How can a small protein grip a surface where aromatic and aliphatic side chains lie among hydroxyls and charges? Covering nonpolar atoms is generally favorable, but every polar group taken out of water needs a new partner. That is the problem posed by this site, built largely from strands, on a bacterial transposase IS200-like domain-containing protein.

Target sequence: MSSERYRKNARSVYNLNLHFVWCPKYRKPVLTGAVEARLQALLHEKAAALTVEIKGLDIMPDHVHLFVACDPTHAPQFLANQFKGYTSRVLRHEFAHLRSQLPSLWSRSYYVGAAGTVTDATIRRYIEQQKTRS

Starting minibinder, 65 residues: MIVRGYEAYVFRLSDNRLKIRVIYNGKNYEVIVYSDEGFNSKEDEEDGILLVLEAAEYVEKQLAQ

In silico complex, binder last:
């Protein structure tokens, strides 16, 4: 086996991204307006605190797509718990309707998978397009 | 099970993990979905399937451009 094949395999492993998807409780479309803006800021803040690189973020009214670089120092379940837990605590503190309308902000389930079928460039283009549409 | 017109199969791996297979646009998407407090009801399983459908739809939409 050549060193070229070995290096390609090593680069392939290090280029994987994690794709998280999760929803508000009951899939209520609450992630709009000020809540959406605040959620975006909180996710970036938490990522910085964890030294995790966000590769893409797309907030829909009733679900979230988060792409992060693979990080061997944090299990995917740990990352999901950190992002969901922090944002739930702060958003429910700051927005009374999230406390009165929902027993919890987030549904307990989440998706996490490798984003091997979606390149970094494709993810970045989609996210940039969403940011410039207002 | 059929969700949003898509056929889905659920295999329980543990209280906190489901393996879900969805046939979306002629492709098999087989992935693991997690729950911190477990999958305790039919609604929890349907939530898991919906998460896979949202992820699949997102990826397909990006690739179509």
């Amino acid at each position: 086996m050549s060193s070229e094949r070995y290096r390609k395999n090593a680069r392939s492993v290090y280029n994987l991204n994690l794709h998280f998807v999760w929803c508000p409780k009951y899939r209520k479309p609450v992630l709009t307006g000020a809540v959406e803006a605040r959620l975006q800021a909180l996710l970036h803040e938490k990522a910085a605190a964890l030294t995790v690189e966000i590769k893409g973020l797309d907030i829909m009214p009733d679900h979230v797509h988060l792409f992060v670089a693979c990080d061997p120092t944090h299990a995917p379940q740990f990352l999901a718990n950190q992002f969901k837990g922090y944002t739930s605590r702060v958003l429910r503190h700051e927005f009374a309707h999230l406390r009165s309308q929902l027993p919890s902000l987030w549904s307990r389930s989440y998706y996490v998978g490798a984003a091997g079928t979606v390149t970094d460039a494709t993810i970045r283009r989609y996210i940039e397009q969403q940011k410039t549409r207002s | 099970m059929i969700v949003r017109g898509y056929e889905a199969y659920v295999f329980r791996l543990s209280d906190n993990r489901l393996k879900i297979r969805v046939i979306y646009n002629g492709k098999n998407y087989e992935v693991i979905v997690y729950s911190d407090e477990g999958f305790n009801s039919k609604e929890d399983e349907e939530d898991g399937i919906l998460l896979v459908l949202e992820a699949a739809e997102y990826v397909e939409k990006q690739l179509a451009q």

None of these binders has been made or tested, and all structures and outcomes are computed. Each trial makes replacements in the best binder so far, called the parent.

## Trial 1: A ring's hydroxyl

Problem: What is the expected effect of Tyr58Phe on binding?

Solution: It is likely impaired. This helix position loses its hydroxyl and keeps its ring. Neither design can be placed reliably on the target, so no particular contact can be blamed.

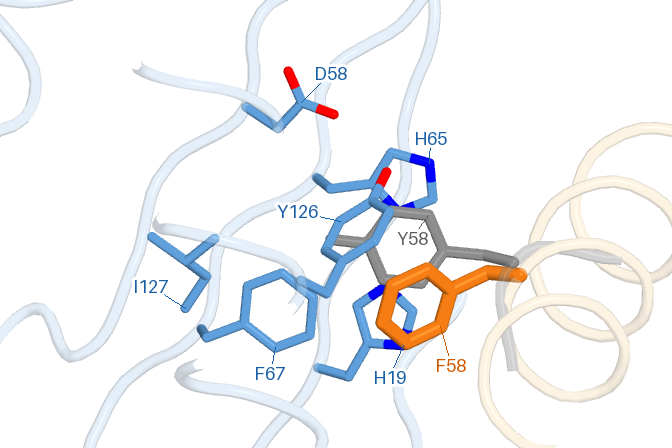
Tyr58Phe near target His19, Asp58, His65 and Phe67, with the old side chain gray, the new one orange and target residues blue. Here and below, any dashes link polar atoms that lie close in one sampled model; the description keeps to bonds found in a majority of the models.

## Trial 2: Reversing a charge

Problem: Is predicted binding lower or higher after Asp36Lys?

Solution: Lower. A short acid in a binder loop becomes a long base, but with both poses uncertain, we cannot tell whether charge or shape matters.

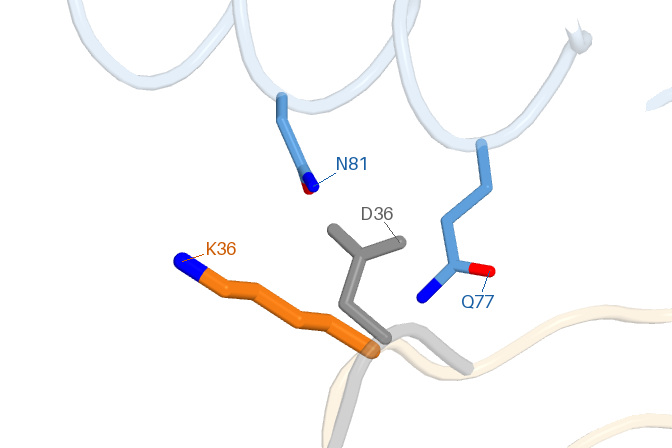
Asp36Lys near target Gln77 and Asn81, with the old binder laid onto the new pose.

## Trial 3: An amide in the helix

Problem: Does Leu50Gln retain, exceed or fall short of the parent's predicted binding?

Solution: It retains it. The helix seems to tolerate a polar side chain here, though there is no dependable pose to show why.

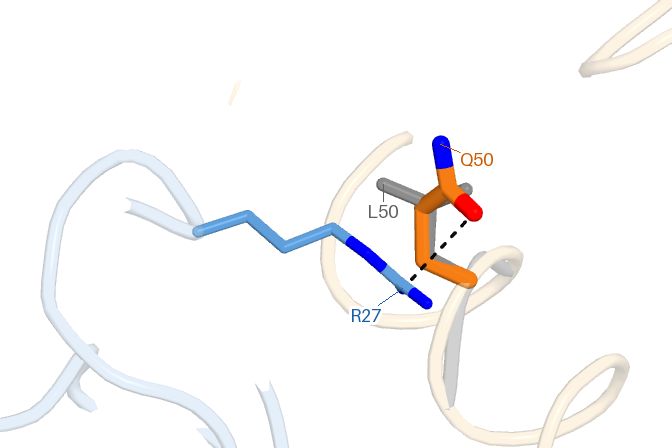
Leu50Gln near target Arg27, with the old binder overlaid on the new pose.

## Trial 4: The chain terminus

Problem: How is Gln65His expected to affect binding?

Solution: It is likely comparable to the parent's. Chain ends are often mobile, which might explain why an imidazole can stand in for an amide. The pose remains unresolved.

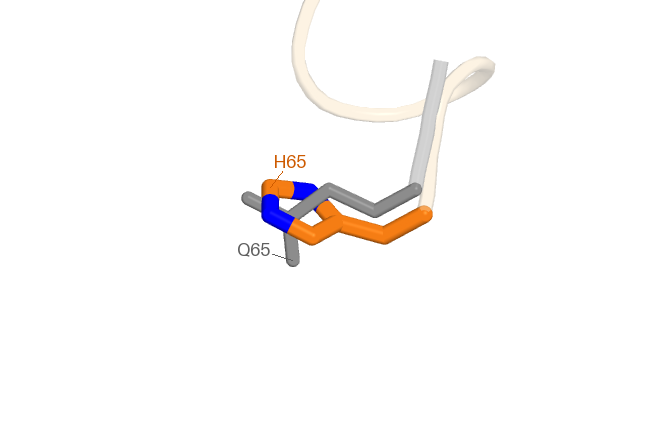
Gln65His, with the old binder overlaid on the new pose and no target residue close enough to draw.

## Trial 5: Adding a methyl

Problem: Does Gly48Ala lower or raise predicted binding?

Solution: Neither; it is essentially the same. Alanine usually suits a helix better than glycine, yet the binder's placement stays uncertain.

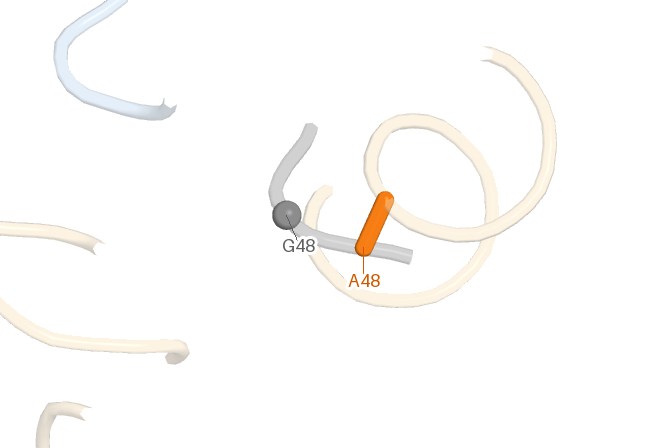
Gly48Ala, with no target residue near enough to show.

## Trial 6: Helix neighbors

Problem: Does Leu51Tyr/Val52Arg match, exceed or fall short of the parent's modelled binding?

Solution: It falls short. Two aliphatic residues become larger and more polar, but their effects cannot be separated, and neither pose is trustworthy. The starting design is still the parent.

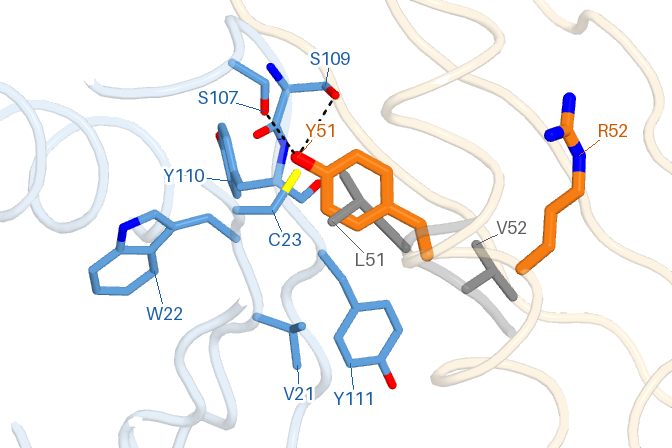
Leu51Tyr/Val52Arg near target Val21, Trp22, Cys23, Tyr110 and Tyr111.

## Trial 7: A shorter acid

Problem: What binding outcome should we expect from Glu54Asp?

Solution: Binding is likely improved, and this variant becomes the parent. A credible pose now appears, in which Asp54 on the binder helix forms a salt bridge with target Arg27 and rests against target His63. A shorter acid may lose less flexibility on pairing, although the earlier pose is too uncertain for comparison.

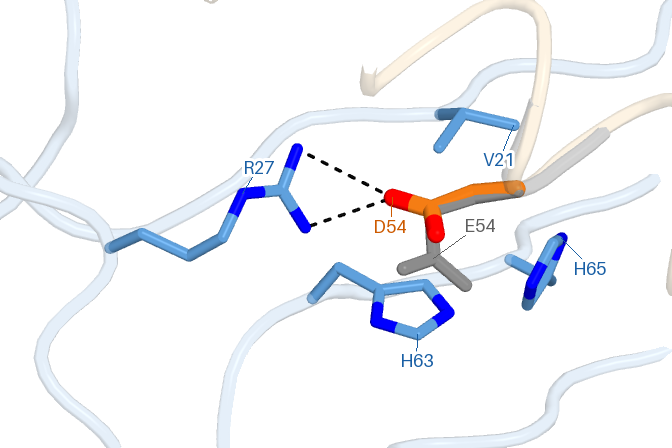
Glu54Asp near target Arg27 and His63, with the old binder overlaid on the new pose.

## Trial 8: From amide to hydrocarbon

Problem: Is computed binding lower or higher after Asn28Ile?

Solution: Essentially the same, so the parent stays. On the binder's fourth strand, Asn28 grazes target Ile123, while isoleucine grazes target Val118 and Tyr126. Such marginal contact probably buries little hydrocarbon.

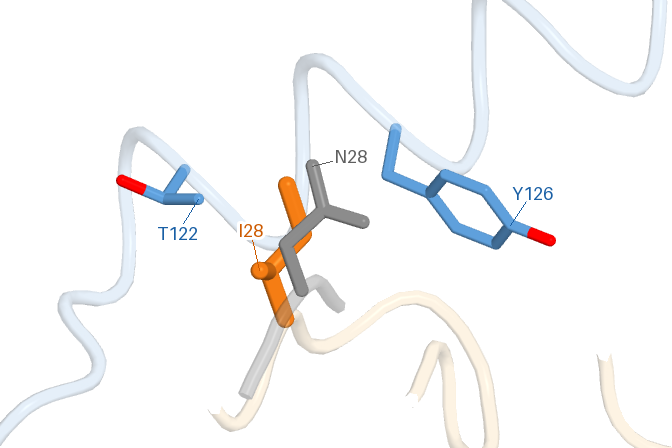
Asn28Ile near target Thr122 and Tyr126, with the old binder overlaid on the new pose.

## Trial 9: A smaller strand residue

Problem: Does Val31Ala retain, exceed or fall short of the parent's predicted binding?

Solution: It exceeds it and is carried forward. Both side chains lie against target Tyr111, but binder Tyr34 now meets target Gln77, and binder Phe39 meets target Ser109. Removing valine's branch next to the backbone may help the strand settle.

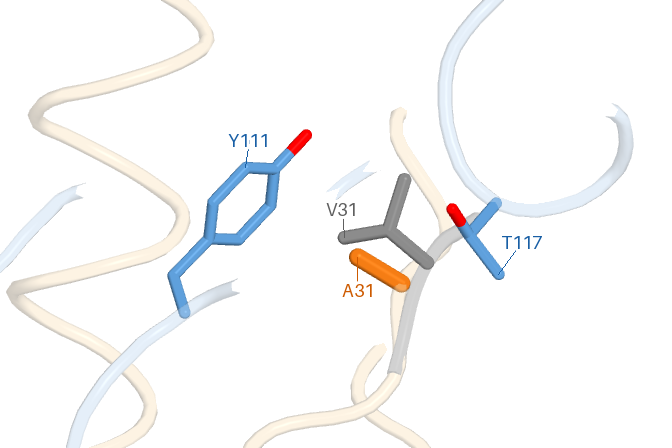
Val31Ala beside target Tyr111 and Thr117.

## Trial 10: Two leucines

Problem: How is Leu50Ala/Leu63Phe expected to bind relative to the parent?

Solution: Likely comparably, and the pair is not kept. Leu50 leans on target Arg27, which alanine hardly reaches, while position 63 trades target Arg125 for Ile123. The effects may each be small, or they may cancel.

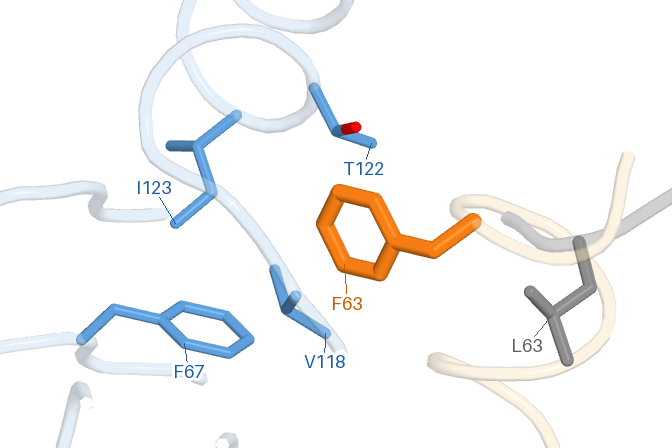
Leu63Phe near target Phe67, Val118, Thr122 and Ile123, with the old binder overlaid on the new pose.

## Trial 11: Two acids

Problem: Is predicted binding lower or higher after Glu37Tyr/Asp54Glu?

Solution: Lower. Tyr37 still lies against target Arg108, but offers a hydrogen bond where glutamate makes a salt bridge. The pose shifts, and binder Asp44 also loses its bridge to that arginine. Glu54 keeps aspartate's contacts with target Arg27 and His63. Lost charge pairing is a plausible cause, but the pair also undoes trial 7, so neither replacement takes sole blame.

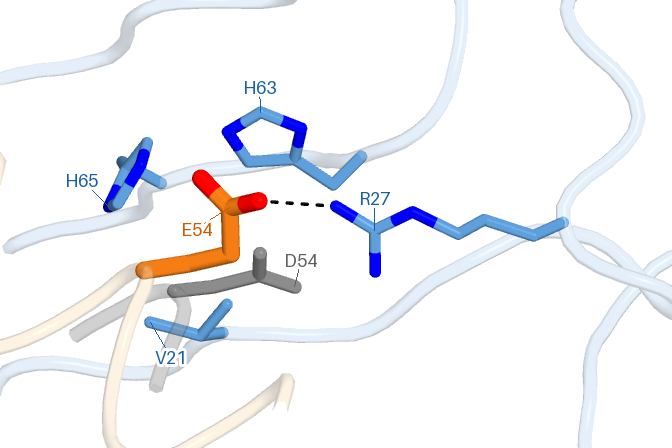
Asp54Glu beside target Val21, Arg27, His63 and His65.

## Trial 12: A loop arginine

Problem: Does Arg4Leu match, exceed or fall short of the parent's computed binding?

Solution: It falls short. Binder Arg4 sits near the like charge of target Arg27, so we might expect its removal to help. However, leucine finds no lasting partner, and binder Tyr58 loses contact with target Met60. The arginine may matter indirectly; its own contacts do not explain the result.

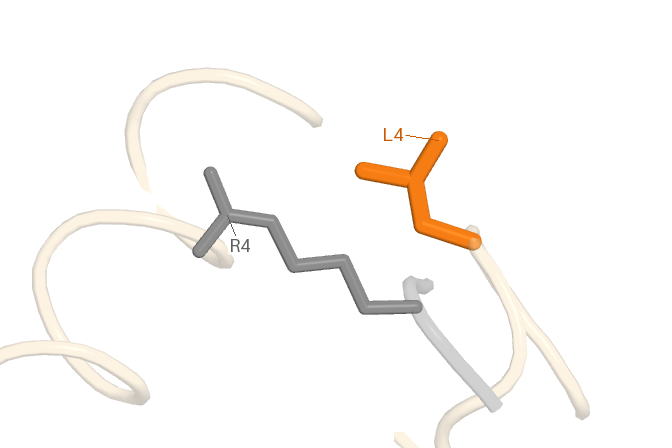
Arg4Leu, with the old binder overlaid on the new pose and no target residue close enough to draw.

## Trial 13: Strand and terminus

Problem: What is the expected effect of Val33Met/Gln65Glu on binding?

Solution: It is likely impaired. Val33 only brushes target Ser109 and Tyr110, whereas methionine presses against Tyr110 and Tyr111, and binder Leu51 gains target Cys23. Yet binder Tyr34 leaves target Gln77, and binder Asp44 loses its salt bridge to target Arg108. These losses may outweigh the added packing. Position 65 makes no stable contact either way, though its new charge could contribute.

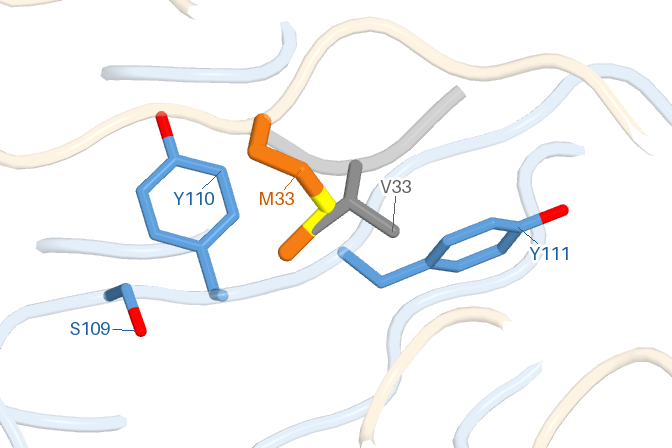
Val33Met beside target Ser109, Tyr110 and Tyr111.

## Trial 14: Loop and helix

Problem: Does Arg4Gln/Leu63Ile lower or raise modelled binding?

Solution: It lowers it. Gln4 removes the like charge near target Arg27 without finding a steady partner, and position 63 moves from target Arg125 to Thr122. Binder Ile32 gains a backbone hydrogen bond with target Val112 and binder Val52 meets target Tyr111, while binder Phe39 leaves target Ser109. The outcome echoes trial 12, but Ile63 may share responsibility.

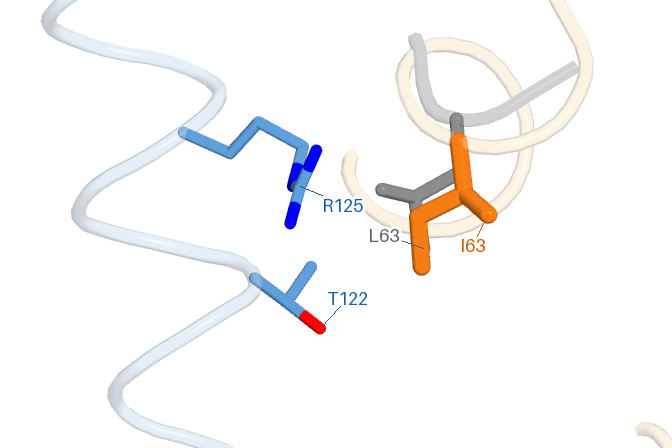
Leu63Ile beside target Thr122 and Arg125.

## Trial 15: From acid to hydroxyl

Problem: Does Asp44Thr retain, exceed or fall short of the parent's predicted binding?

Solution: It retains it, and the parent stands. This helix position gives up its salt bridge to target Arg108 and has no regular partner. Binder Val33 gains target Tyr111 as binder Tyr34 loses target Gln77. The bridge seems dispensable, perhaps because binder Glu37 pairs with the same arginine.

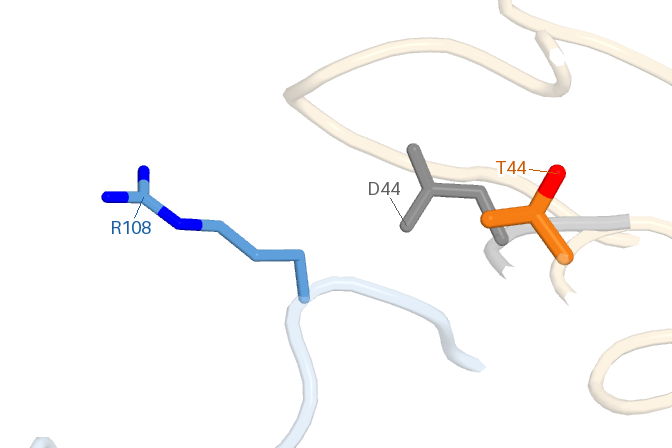
Asp44Thr beside target Arg108.

## Trial 16: Two longer side chains

Problem: What binding outcome should we expect from Ala31Leu/Asp47Glu?

Solution: Binding is likely much improved, and this variant becomes the parent. Leu31 keeps alanine's contact with target Tyr111 and extends to Val118, both suitable partners for a hydrocarbon. On the helix, Asp47 scarcely reaches target Ser107 and Ser109, whereas glutamate hydrogen-bonds to both and lies against target Cys23.

The pose shifts, bringing binder Val33 onto target Tyr111 and binder Leu51 onto target Cys23, while binder Tyr34 leaves target Gln77. Extra reach plausibly helps at both positions, but the credit belongs to the pair.

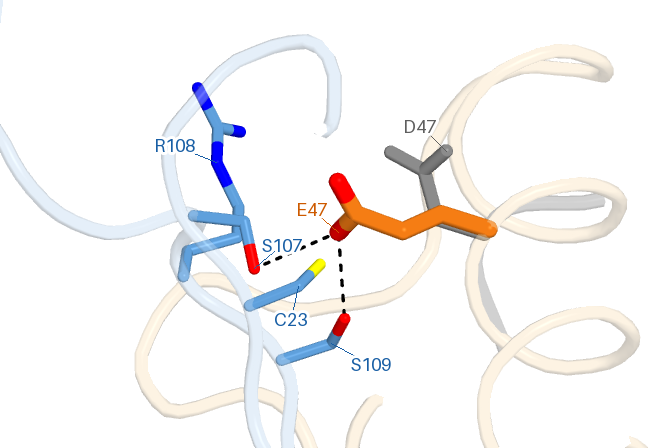
Asp47Glu beside target Cys23, Ser107, Arg108 and Ser109.

## Trial 17: From acid to amide

Problem: Is predicted binding lower or higher after Glu47Gln?

Solution: Lower. Glutamine loses both serine hydrogen bonds and merely skims target Cys23, Arg27, Ser107 and Ser109. Binder Leu51 also loses target Cys23. Since the side chains are similar in length, the carboxylate probably matters, being a stronger hydrogen-bond acceptor than an amide.

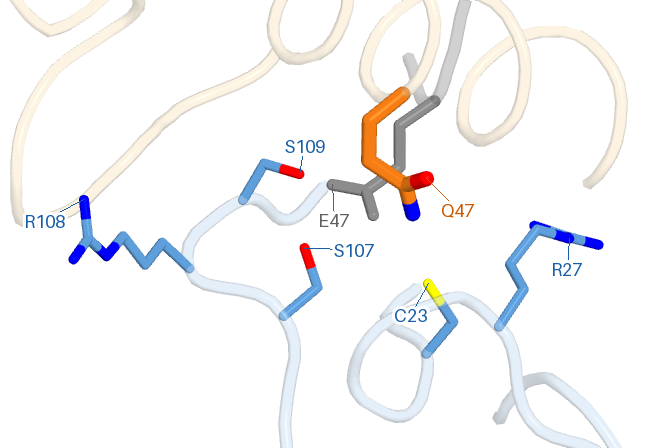
Glu47Gln beside target Cys23, Arg27, Ser107 and Ser109.

## Trial 18: A branch in the helix

Problem: Does Ala56Val match, exceed or fall short of the parent's computed binding?

Solution: It exceeds it and is carried forward. Alanine has no consistent target contact, while valine lightly touches target Val118, and binder Leu31 gains target Thr117. With so little direct contact, valine may act partly by adjusting nearby packing.

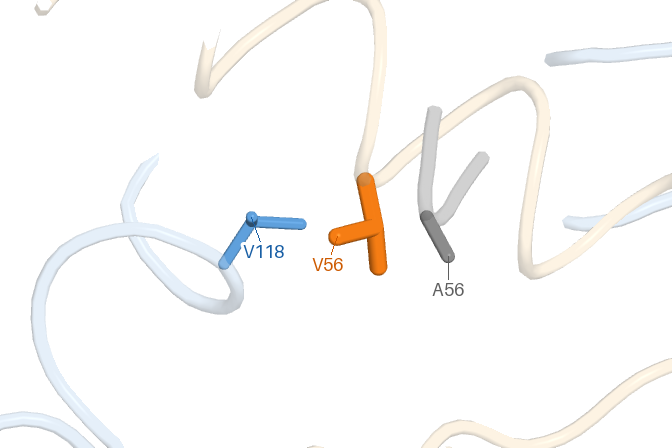
Ala56Val beside target Val118.

## Trial 19: Where strand meets loop

Problem: How is Ser35Thr/Glu37Asn expected to bind relative to the parent?

Solution: Likely comparably, so the parent stays. Ser35 sits against target Ser109, whereas threonine only brushes it and Arg108. Asn37 still touches target Arg108 but lacks the salt bridge, and binder Val33 loses target Tyr111. The contacts do not explain why these losses cost so little.

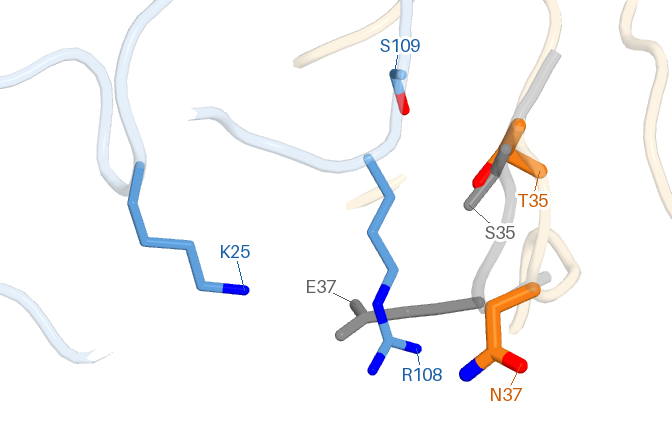
Ser35Thr/Glu37Asn beside target Lys25, Arg108 and Ser109.

## What this target wants

The best design overall comes from trial 18. It carries Val31Leu/Asp47Glu/Glu54Asp/Ala56Val, has a confidently modelled interface, and is predicted to bind far better than the start.

Final sequence: MIVRGYEAYVFRLSDNRLKIRVIYNGKNYELIVYSDEGFNSKEDEEEGILLVLDAVEYVEKQLAQ

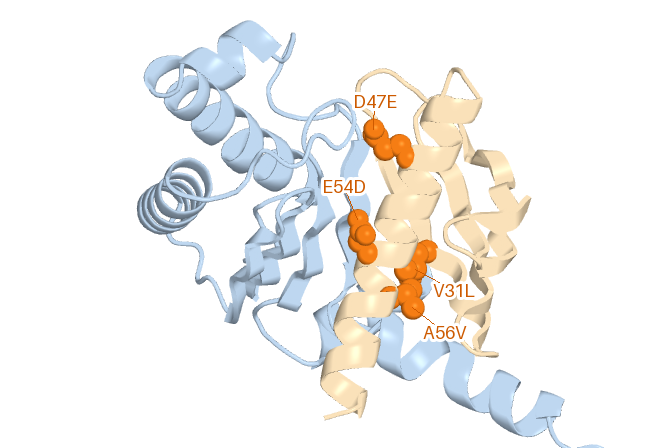
The final complex, with the target pale blue, the binder pale orange and side chains that differ from the start as orange spheres.

The predictions favor a strand and a helix working together. Binder Tyr34 and the nearby loop residue Asp36 form backbone hydrogen bonds with target Tyr110 and Arg108, respectively. Nonpolar surfaces meet alongside them: binder Leu31, Val33 and Ala55 cover target Tyr111, while binder Tyr29 and Val59 cover target Val118, with Val56 at the margin. Binder Leu51 nestles against target Val21, Trp22, Cys23, Ser109 and Tyr110.

For polar partners, the predictions favor a long acid at binder position 47 for target Ser107 and Ser109, and a short acid at 54 for target Arg27. They also favor tyrosine at 58, which hydrogen-bonds to target Asp58 and lies against Met60, His65 and Phe67. Either salt bridge to target Arg108 appears expendable, though the variant lacking both fares worse.

The predictions discourage an amide at binder position 47, phenylalanine at 58, lysine at 36, and the tested replacements of Arg4. They also disfavor Leu51Tyr/Val52Arg and Val33Met/Gln65Glu as pairs, the latter showing that added local packing need not improve predicted binding.